Biochemist: The target is a lipid/polyisoprenoid-binding YceI-like domain-containing protein from Flavobacteriaceae: MKNKLLIALVFLMVITTMTQAQHKLIFQTTSELKIDGTSTVSDWTVNASDIKGDLVLLKGFKPKEAGSLYATLTLSFPVEKMESGRGPIMNNKIKSALKSDEHPNVIYNSSENKIIAINDSSFILTSIGIVEVAGVKKPMEVNLNCTYDKKRQTLVMEGEQNLTMSMFQIEKPTAFFGKLQTMDALKVSFKIHANKK

The starting nanobody, numbered sequentially rather than by an antibody scheme: QVQLQESGGGLVQAGGSLRLSCAGSGRTDLIEVMAWFRQAPGKEREFVSSIRASSGSTVYRDSVKGRFTIARDNAANAVYLQMNSLKPEDTAVYYCAAVVGFDLEEYWGQGTQVTVSS

Modelled complex:
Amino acid sequence: MKNKLLIALVFLMVITTMTQAQHKLIFQTTSELKIDGTSTVSDWTVNASDIKGDLVLLKGFKPKEAGSLYATLTLSFPVEKMESGRGPIMNNKIKSALKSDEHPNVIYNSSENKIIAINDSSFILTSIGIVEVAGVKKPMEVNLNCTYDKKRQTLVMEGEQNLTMSMFQIEKPTAFFGKLQTMDALKVSFKIHANKK
Amino acid sequence: QVQLQESGGGLVQAGGSLRLSCAGSGRTDLIEVMAWFRQAPGKEREFVSSIRASSGSTVYRDSVKGRFTIARDNAANAVYLQMNSLKPEDTAVYYCAAVVGFDLEEYWGQGTQVTVSS
């Protein structure tokens, strides 16, 4: 009971200040995003850096309406700074595969966000929006496990998203007359740190 | 870039032995697989044997199992093919190949001729 009351008080306090004024939580440089994939020969990871974005809470949010958060969520990162851990040749191949000359950023913009409280300091944010990769736009629903630190006024959002190369019209690599291949399936994992202002 | 250089080919009588060598140079830190392929005149290039860089796990074409042995020197980024009990059917140009990175980029040597006389 106390844990749910504390979460309700934190939401009510944040909600009431935000219904009076626009409230912006800005992504910090400690934020992380990685892409994991597989192949017939090895597993691999690509890390994004210079991740930018925000969560902006809009006026008119009604705290007693369960599961609704009237907000925008934006995220972007430059393809140029994606890091394979395998040197500049591999990093350049990633830039070419993602067509970075024409499409320099991966971009997500939400259209709808919902909240489900779990306990005093944590909740699930379901974000519905559009992701753009290599010029291809796809609708996407992302579930974020969120933790709010009232004392520090910081938000941590964590999630995973399954994607495919073919979803964004990216040709998967093969070798040795097709005997070796990179798998189409990708897993994106992220941990976003956001602060007020 | 990776560069591959084969050596050790030649003429040998049936039942004889040869050892092929392939030295890798350049950006060899990302090699995932090294392999031997072969191509006889008028035929498609066919797989002979491979070895995974990380585990040392080997694969052989059925027709060469028990006669051929692939081995790798990870420090030298070199691969060897010991060919025993050679048959006229083994006559081909033998190619060293490597696959680099998770985008599976292929690199091939120039080939070395193996001729097995009856």
């Amino acid at each position: 009971m106390k844990n749910k009351l504390l979460i309700a008080l934190v939401f009510l306090m944040v909600i009431t200040t935000m219904t009076q004024a626009q409230h912006k939580l800005i992504f910090q440089t400690t934020s992380e995003l990685k892409i994991d994939g597989t192949s017939t020969v090895s597993d691999w990871t690509v890390n994004a850096s210079d991740i930018k974005g925000d969560l902006v809470l809009l006026k008119g949010f009604k705290p007693k309406e369960a599961g609704s958060l009237y907000a925008t969520l934006t995220l972007s990162f430059p393809v140029e700074k994606m890091e394979s851990g395998r040197g500049p040749i591999m990093n350049n191949k990633i830039k070419s595969a993602l067509k970075s000359d024409e499409h320099p950023n991966v971009i997500y913009n939400s259209s709808e966000n919902k909240i489900i409280a779990i306990n005093d300091s944590s909740f699930i944010l379901t974000s519905i929006g559009i992701v753009e990769v290599a010029g291809v736009k796809k609708p996407m629903e992302v579930n974020l496990n969120c933790t709010y630190d009232k004392k520090r006024q910081t938000l941590v959002m964590e999630g995973e998203q399954n994607l495919t190369m073919s979803m964004f019209q990216i040709e998967k690599p093969t070798a040795f007359f097709g005997k070796l291949q990179t798998m189409d399936a990708l897993k994106v994992s992220f941990k976003i740190h956001a602060n007020k202002k | 870039q990776v560069q591959l250089q084969e050596s050790g080919g030649g003429l040998v009588q049936a039942g004889g032995s040869l050892r092929l060598s392939c030295a890798g140079s350049g950006r060899t830190d990302l090699i995932e697989v090294m392999a031997w392929f072969r191509q006889a005149p008028g035929k498609e290039r066919e797989f002979v044997s491979s070895i995974r860089a990380s585990s040392g796990s080997t694969v052989y074409r059925d027709s060469v199992k028990g006669r051929f042995t692939i081995a790798r020197d990870n420090a030298a980024n070199a691969v060897y093919l010991q060919m025993n009990s050679l048959k006229p059917e083994d006559t081909a140009v033998y190619y060293c190949a490597a696959v680099v990175g998770f985008d599976l980029e292929e690199y091939w040597g120039q080939g070395t001729q193996v001729t097995v006389s009856s």

Structural biologist: Every structure and binding effect we discuss is predicted by computation, not measured.

Biochemist: In the binder's CDR3, V99 touches target A175, F176 and L180. Tighter or looser binding after V99→G?

Structural biologist: Far looser, by prediction, with no reliable placement on the target. Glycine has no side chain, so it probably leaves that hydrophobic loop unsupported.

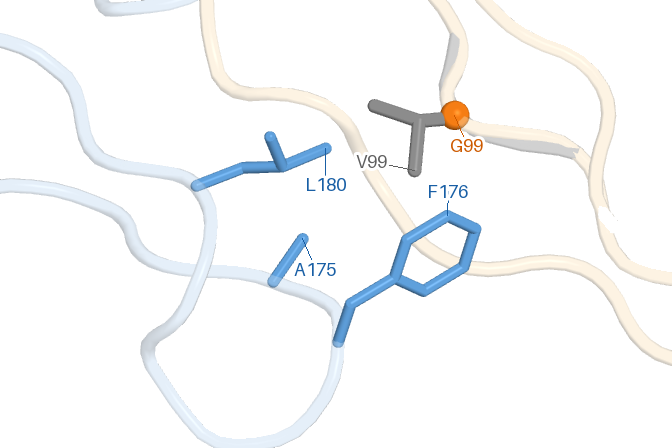
V99→G overlaid on the earlier pose, with the old side chain gray, the new residue orange and target A175, F176 and L180 blue. Only one of the repeated predictions is pictured each time, with dashes for its possible hydrogen bonds; the text follows the consensus of the predictions, so the two can differ.

Biochemist: CDR1's L30 rests against target R86, while CDR3's E106 contacts target A175 and F176, hydrogen-bonding to the latter's backbone. Does L30→D with E106→P outperform the starting design?

Structural biologist: No, it is predicted to underperform badly, and no clear complex emerges. Proline cannot make that hydrogen bond and may distort CDR3, though this pair alone cannot assign blame.

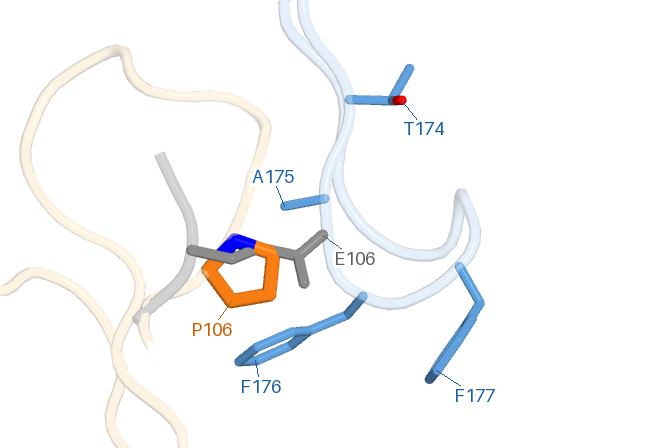
E106→P overlaid on the earlier pose, beside target A175 and F176.

Biochemist: What does L30→D alone, beside target R86, do to affinity?

Structural biologist: It raises predicted affinity. Aspartate keeps the contact and adds a salt bridge to target R86, the likely source of the gain. That also implicates E106→P in the previous loss. This becomes the working design.

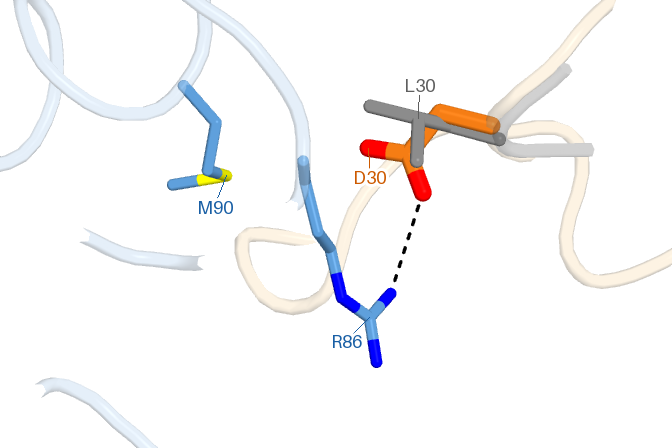
L30→D with target R86 and M90.

Biochemist: CDR3's L104 lies against target P173, T174, L180 and Q181. Does L104→W leave binding unchanged?

Structural biologist: No, computed binding drops sharply, leaving the pose uncertain. Tryptophan may be too bulky for this spot.

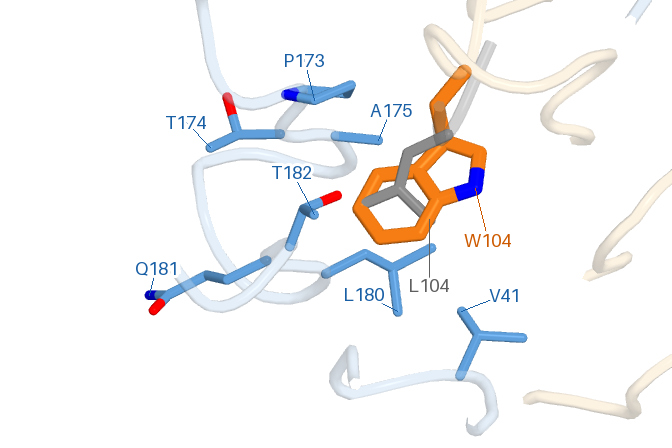
L104→W with target P173, T174, L180 and Q181.

Biochemist: CDR3's F102 touches target W44, S84, R86, M90 and I94, and its backbone hydrogen-bonds to target T182. What's F102→P likely to do to binding?

Structural biologist: Diminish it, the prediction says. There is no dependable structure, but losing the aromatic ring plausibly leaves this largely hydrophobic patch underfilled.

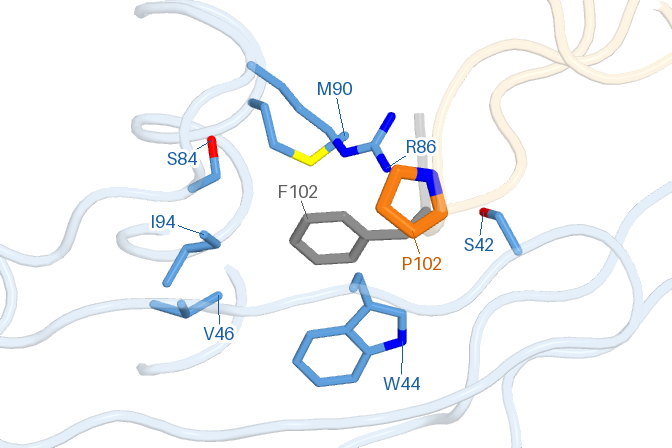
F102→P with target W44, S84, R86, M90 and I94.

Biochemist: In CDR1, R27 contacts target I89, and A35 contacts target F176. Tighter or looser after R27→Y with A35→L?

Structural biologist: Much looser in the model, with no settled pose. Leucine might crowd target F176, but the tyrosine could also be responsible.

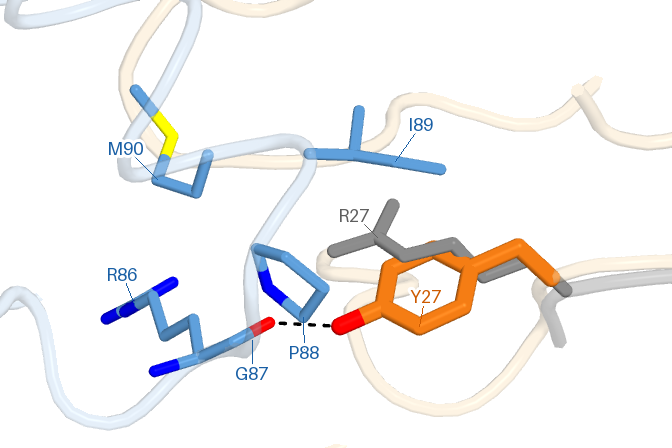
R27→Y with target R86, P88 and I89.

Biochemist: Binder A97 and V99 both meet target F176, with the valine also reaching target A175 and L180. Does A97→T with V99→I outperform the working design?

Structural biologist: No, it is expected to bind far less well, and its position is unresolved. Both side chains grow, so space around target F176 may be tight.

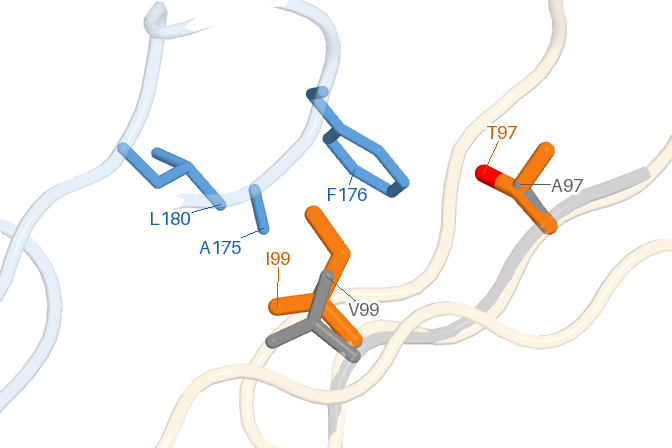
A97→T and V99→I overlaid on the earlier pose, beside target A175, F176 and L180.

Biochemist: CDR2's R52 touches target V41 and hydrogen-bonds to the backbone of target T40. What does R52→F do to affinity, together with F102→P at the target's W44 patch?

Structural biologist: It greatly reduces predicted affinity, leaving no trustworthy contacts to inspect. The proline is already unfavorable alone, and phenylalanine at 52 may add to the cost.

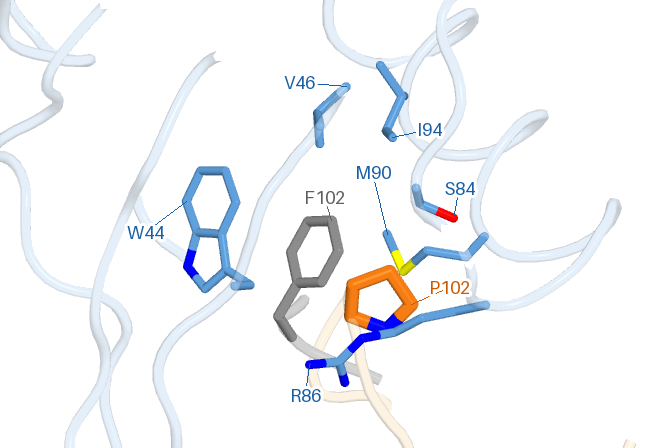
F102→P overlaid on the earlier pose, beside target W44, M90 and I94.

Biochemist: CDR1's E32 touches target V41, hydrogen-bonds to target S42 and forms a salt bridge with target R86. CDR3's G101 grazes target R86 and M90. Does E32→D with G101→I leave binding unchanged?

Structural biologist: No, modelled binding falls steeply, without a convincing complex. CDR3 may need glycine's small size or flexibility, although the two effects aren't separated.

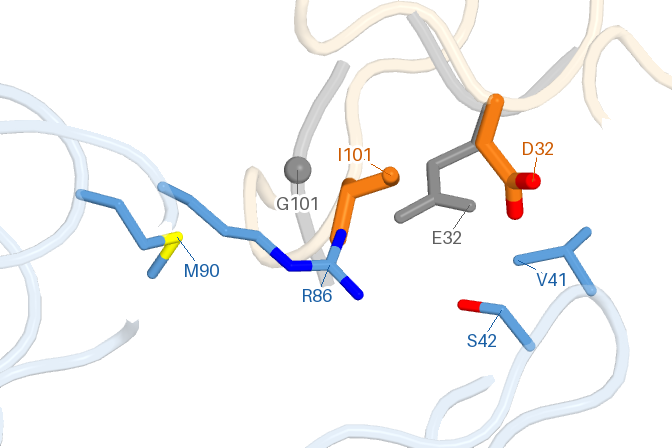
E32→D and G101→I overlaid on the earlier pose, beside target V41, S42, R86 and M90.

Biochemist: Binder D30 pairs with target R86, and binder L104 sits against target P173, T174, L180 and Q181. What's D30→N with L104→M likely to do?

Structural biologist: Likely nothing: predicted binding is about the same. Asparagine trades the salt bridge for a hydrogen bond to target R86's backbone, while flexible methionine keeps leucine's contacts and adds target A175. Both may be tolerated, or their effects may cancel. Neither is kept.

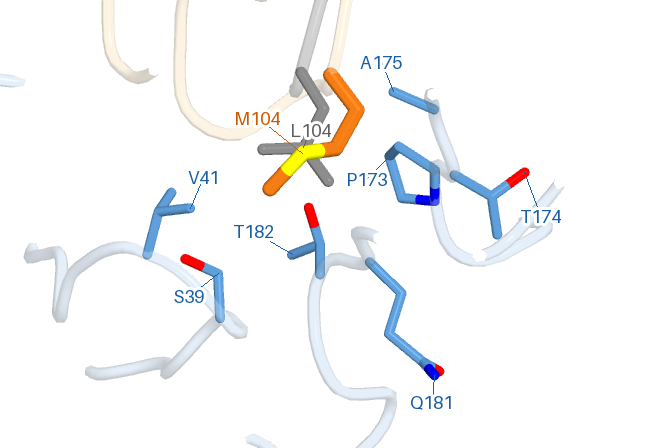
L104→M with target P173, T174, A175 and Q181.

Biochemist: Tighter or looser after D30→T, at the salt bridge to target R86, with A97→L, against target F176?

Structural biologist: Far looser, as computed, with no clear docking arrangement. Crowding at binder position 97 would fit both variants that enlarge it, but neither changes it alone.

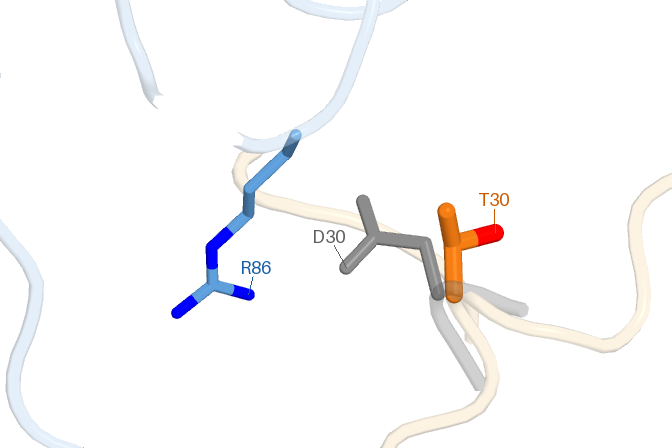
D30→T overlaid on the earlier pose, beside target R86.

Biochemist: CDR3's D103 touches target M90 and forms a salt bridge with target K93, while its neighbor F102 covers the target's W44 patch. Does F102→P with D103→F outperform the working design?

Structural biologist: Yes, it is predicted to outperform it. Binder P102 retains target W44, R86 and M90 and the backbone bond to target T182. Binder F103 gives up the salt bridge but contacts target W44, M90, K93, I94, P173 and T182. Since the proline alone is unfavorable, D103→F makes the difference here, probably by returning an aromatic ring to the hydrophobic patch.

Elsewhere, binder L104 gains target V41 and A175, binder V99 loses target A175, and binder D30 parts from target R86. Both substitutions join the working design.

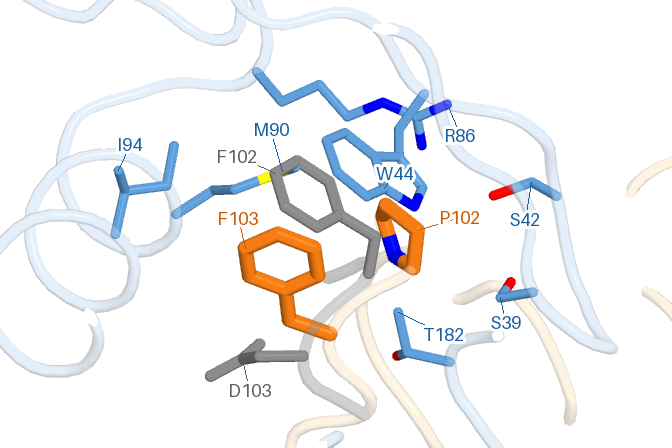
F102→P and D103→F with target W44, R86, M90, I94 and T182.

Biochemist: Binder E32 still meets target V41, S42 and R86, and binder V99 touches target F176 and L180. What does E32→D with V99→G do to affinity?

Structural biologist: It cuts expected affinity heavily, and the binder has no reliable placement. V99→G does that alone earlier, so lost hydrophobic packing could explain it.

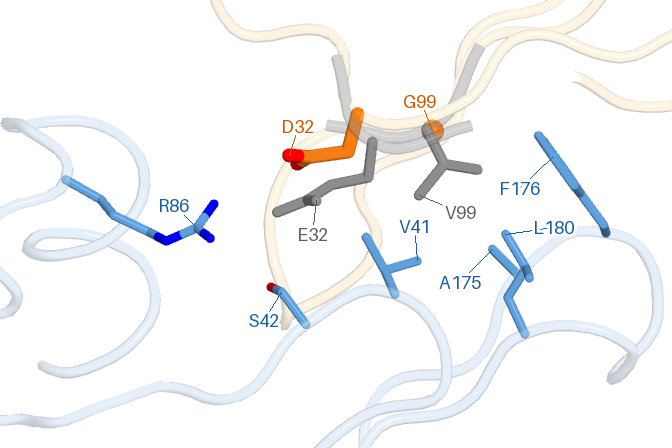
E32→D and V99→G with target V41, S42, R86, F176 and L180.

Biochemist: Binder R52 now hydrogen-bonds to the backbones of target T40 and V41. Does R52→Y, with the same E32→D, leave binding unchanged?

Structural biologist: No, predicted binding goes up. Yet binder D32 keeps only target V41, losing its hydrogen bond and salt bridge, and binder Y52 merely brushes target T40, V41 and L180. The contacts don't explain the gain, and neither substitution can take sole credit. Both are carried forward.

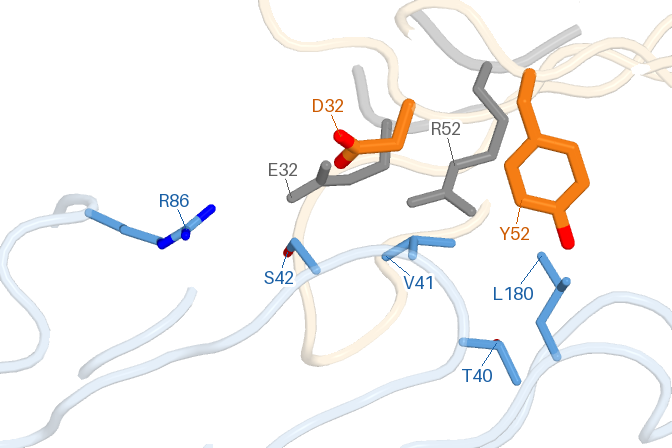
E32→D and R52→Y with target T40, V41, S42, R86 and L180.

Biochemist: CDR1's V33 contacts target V41, F176 and L180, and binder P102 lies against target W44, R86 and M90. What's V33→I with P102→Q likely to do?

Structural biologist: Likely diminish binding greatly; the prediction offers no firm pose. Isoleucine may overfill its space, or polar glutamine may suit the hydrophobic patch poorly.

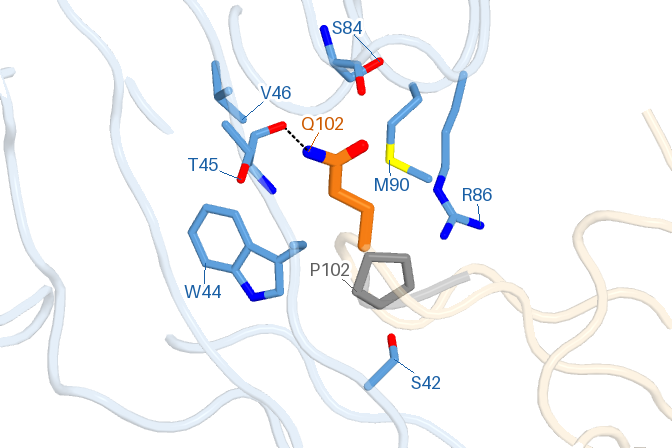
P102→Q with target W44, R86 and M90.

Biochemist: Binder F103 spans the patch around target W44, M90 and I94, and CDR3's E105 touches target I89. Tighter or looser after F103→D with E105→T?

Structural biologist: Much looser, by prediction. Binder D103 regains the salt bridge to target K93, to which binder T105 also hydrogen-bonds. But position 103 loses target W44, I94, P173 and T182, and binder V33 loses target F176. The polar gains apparently cannot replace the ring's packing, though the threonine may share the blame.

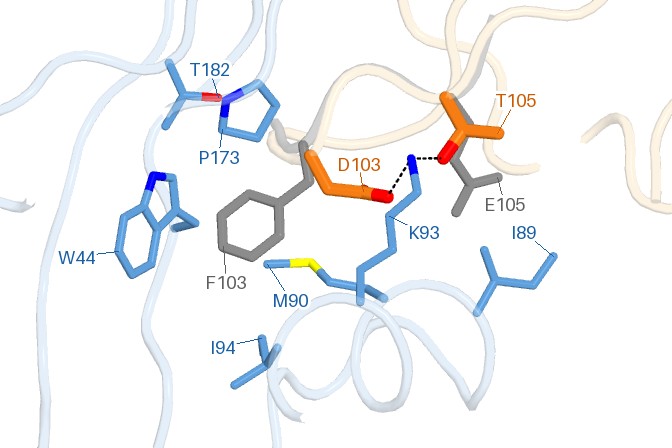
F103→D and E105→T with target W44, I89, M90, K93 and I94.

Biochemist: Which design comes out best overall?

Structural biologist: The one carrying L30→D, E32→D, R52→Y, F102→P and D103→F. It is predicted to bind far better than the start, with moderate confidence in its interface: QVQLQESGGGLVQAGGSLRLSCAGSGRTDDIDVMAWFRQAPGKEREFVSSIYASSGSTVYRDSVKGRFTIARDNAANAVYLQMNSLKPEDTAVYYCAAVVGPFLEEYWGQGTQVTVSS

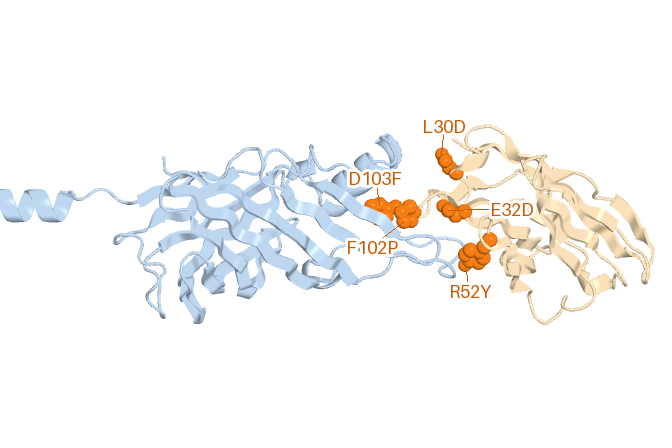
The final complex, with the target pale blue, the binder pale orange and side chains that differ from the start as orange spheres.

Biochemist: So what does this target want from a binder?

Structural biologist: The predictions favor hydrophobic coverage of two areas. The patch around target W44, M90 and I94 prefers an aromatic ring from CDR3, best supplied here by F103 beside P102, whose backbone bonds to target T182.

The target loop bearing F176, F177 and L180 meets binder V33, A35, A97, V99 and L104, plus framework F37, R45, F47 and W108. Fit appears close here. On the binder, the predictions favor alanines at 35 and 97, valines at 33 and 99, leucine or perhaps methionine at 104, and a glutamate at 106 to bond to the target's backbone. Near target V41, they prefer binder D32 and Y52 together, for unclear reasons.

Salt bridges seem less important: binder D30's appears to help at first, but none survives in the final interface. The predictions argue against glycine at 99, tryptophan at 104, and leaving both 102 and 103 without an aromatic ring. From paired substitutions only, they also discourage proline at 106 and extra bulk at 101 or around target F176.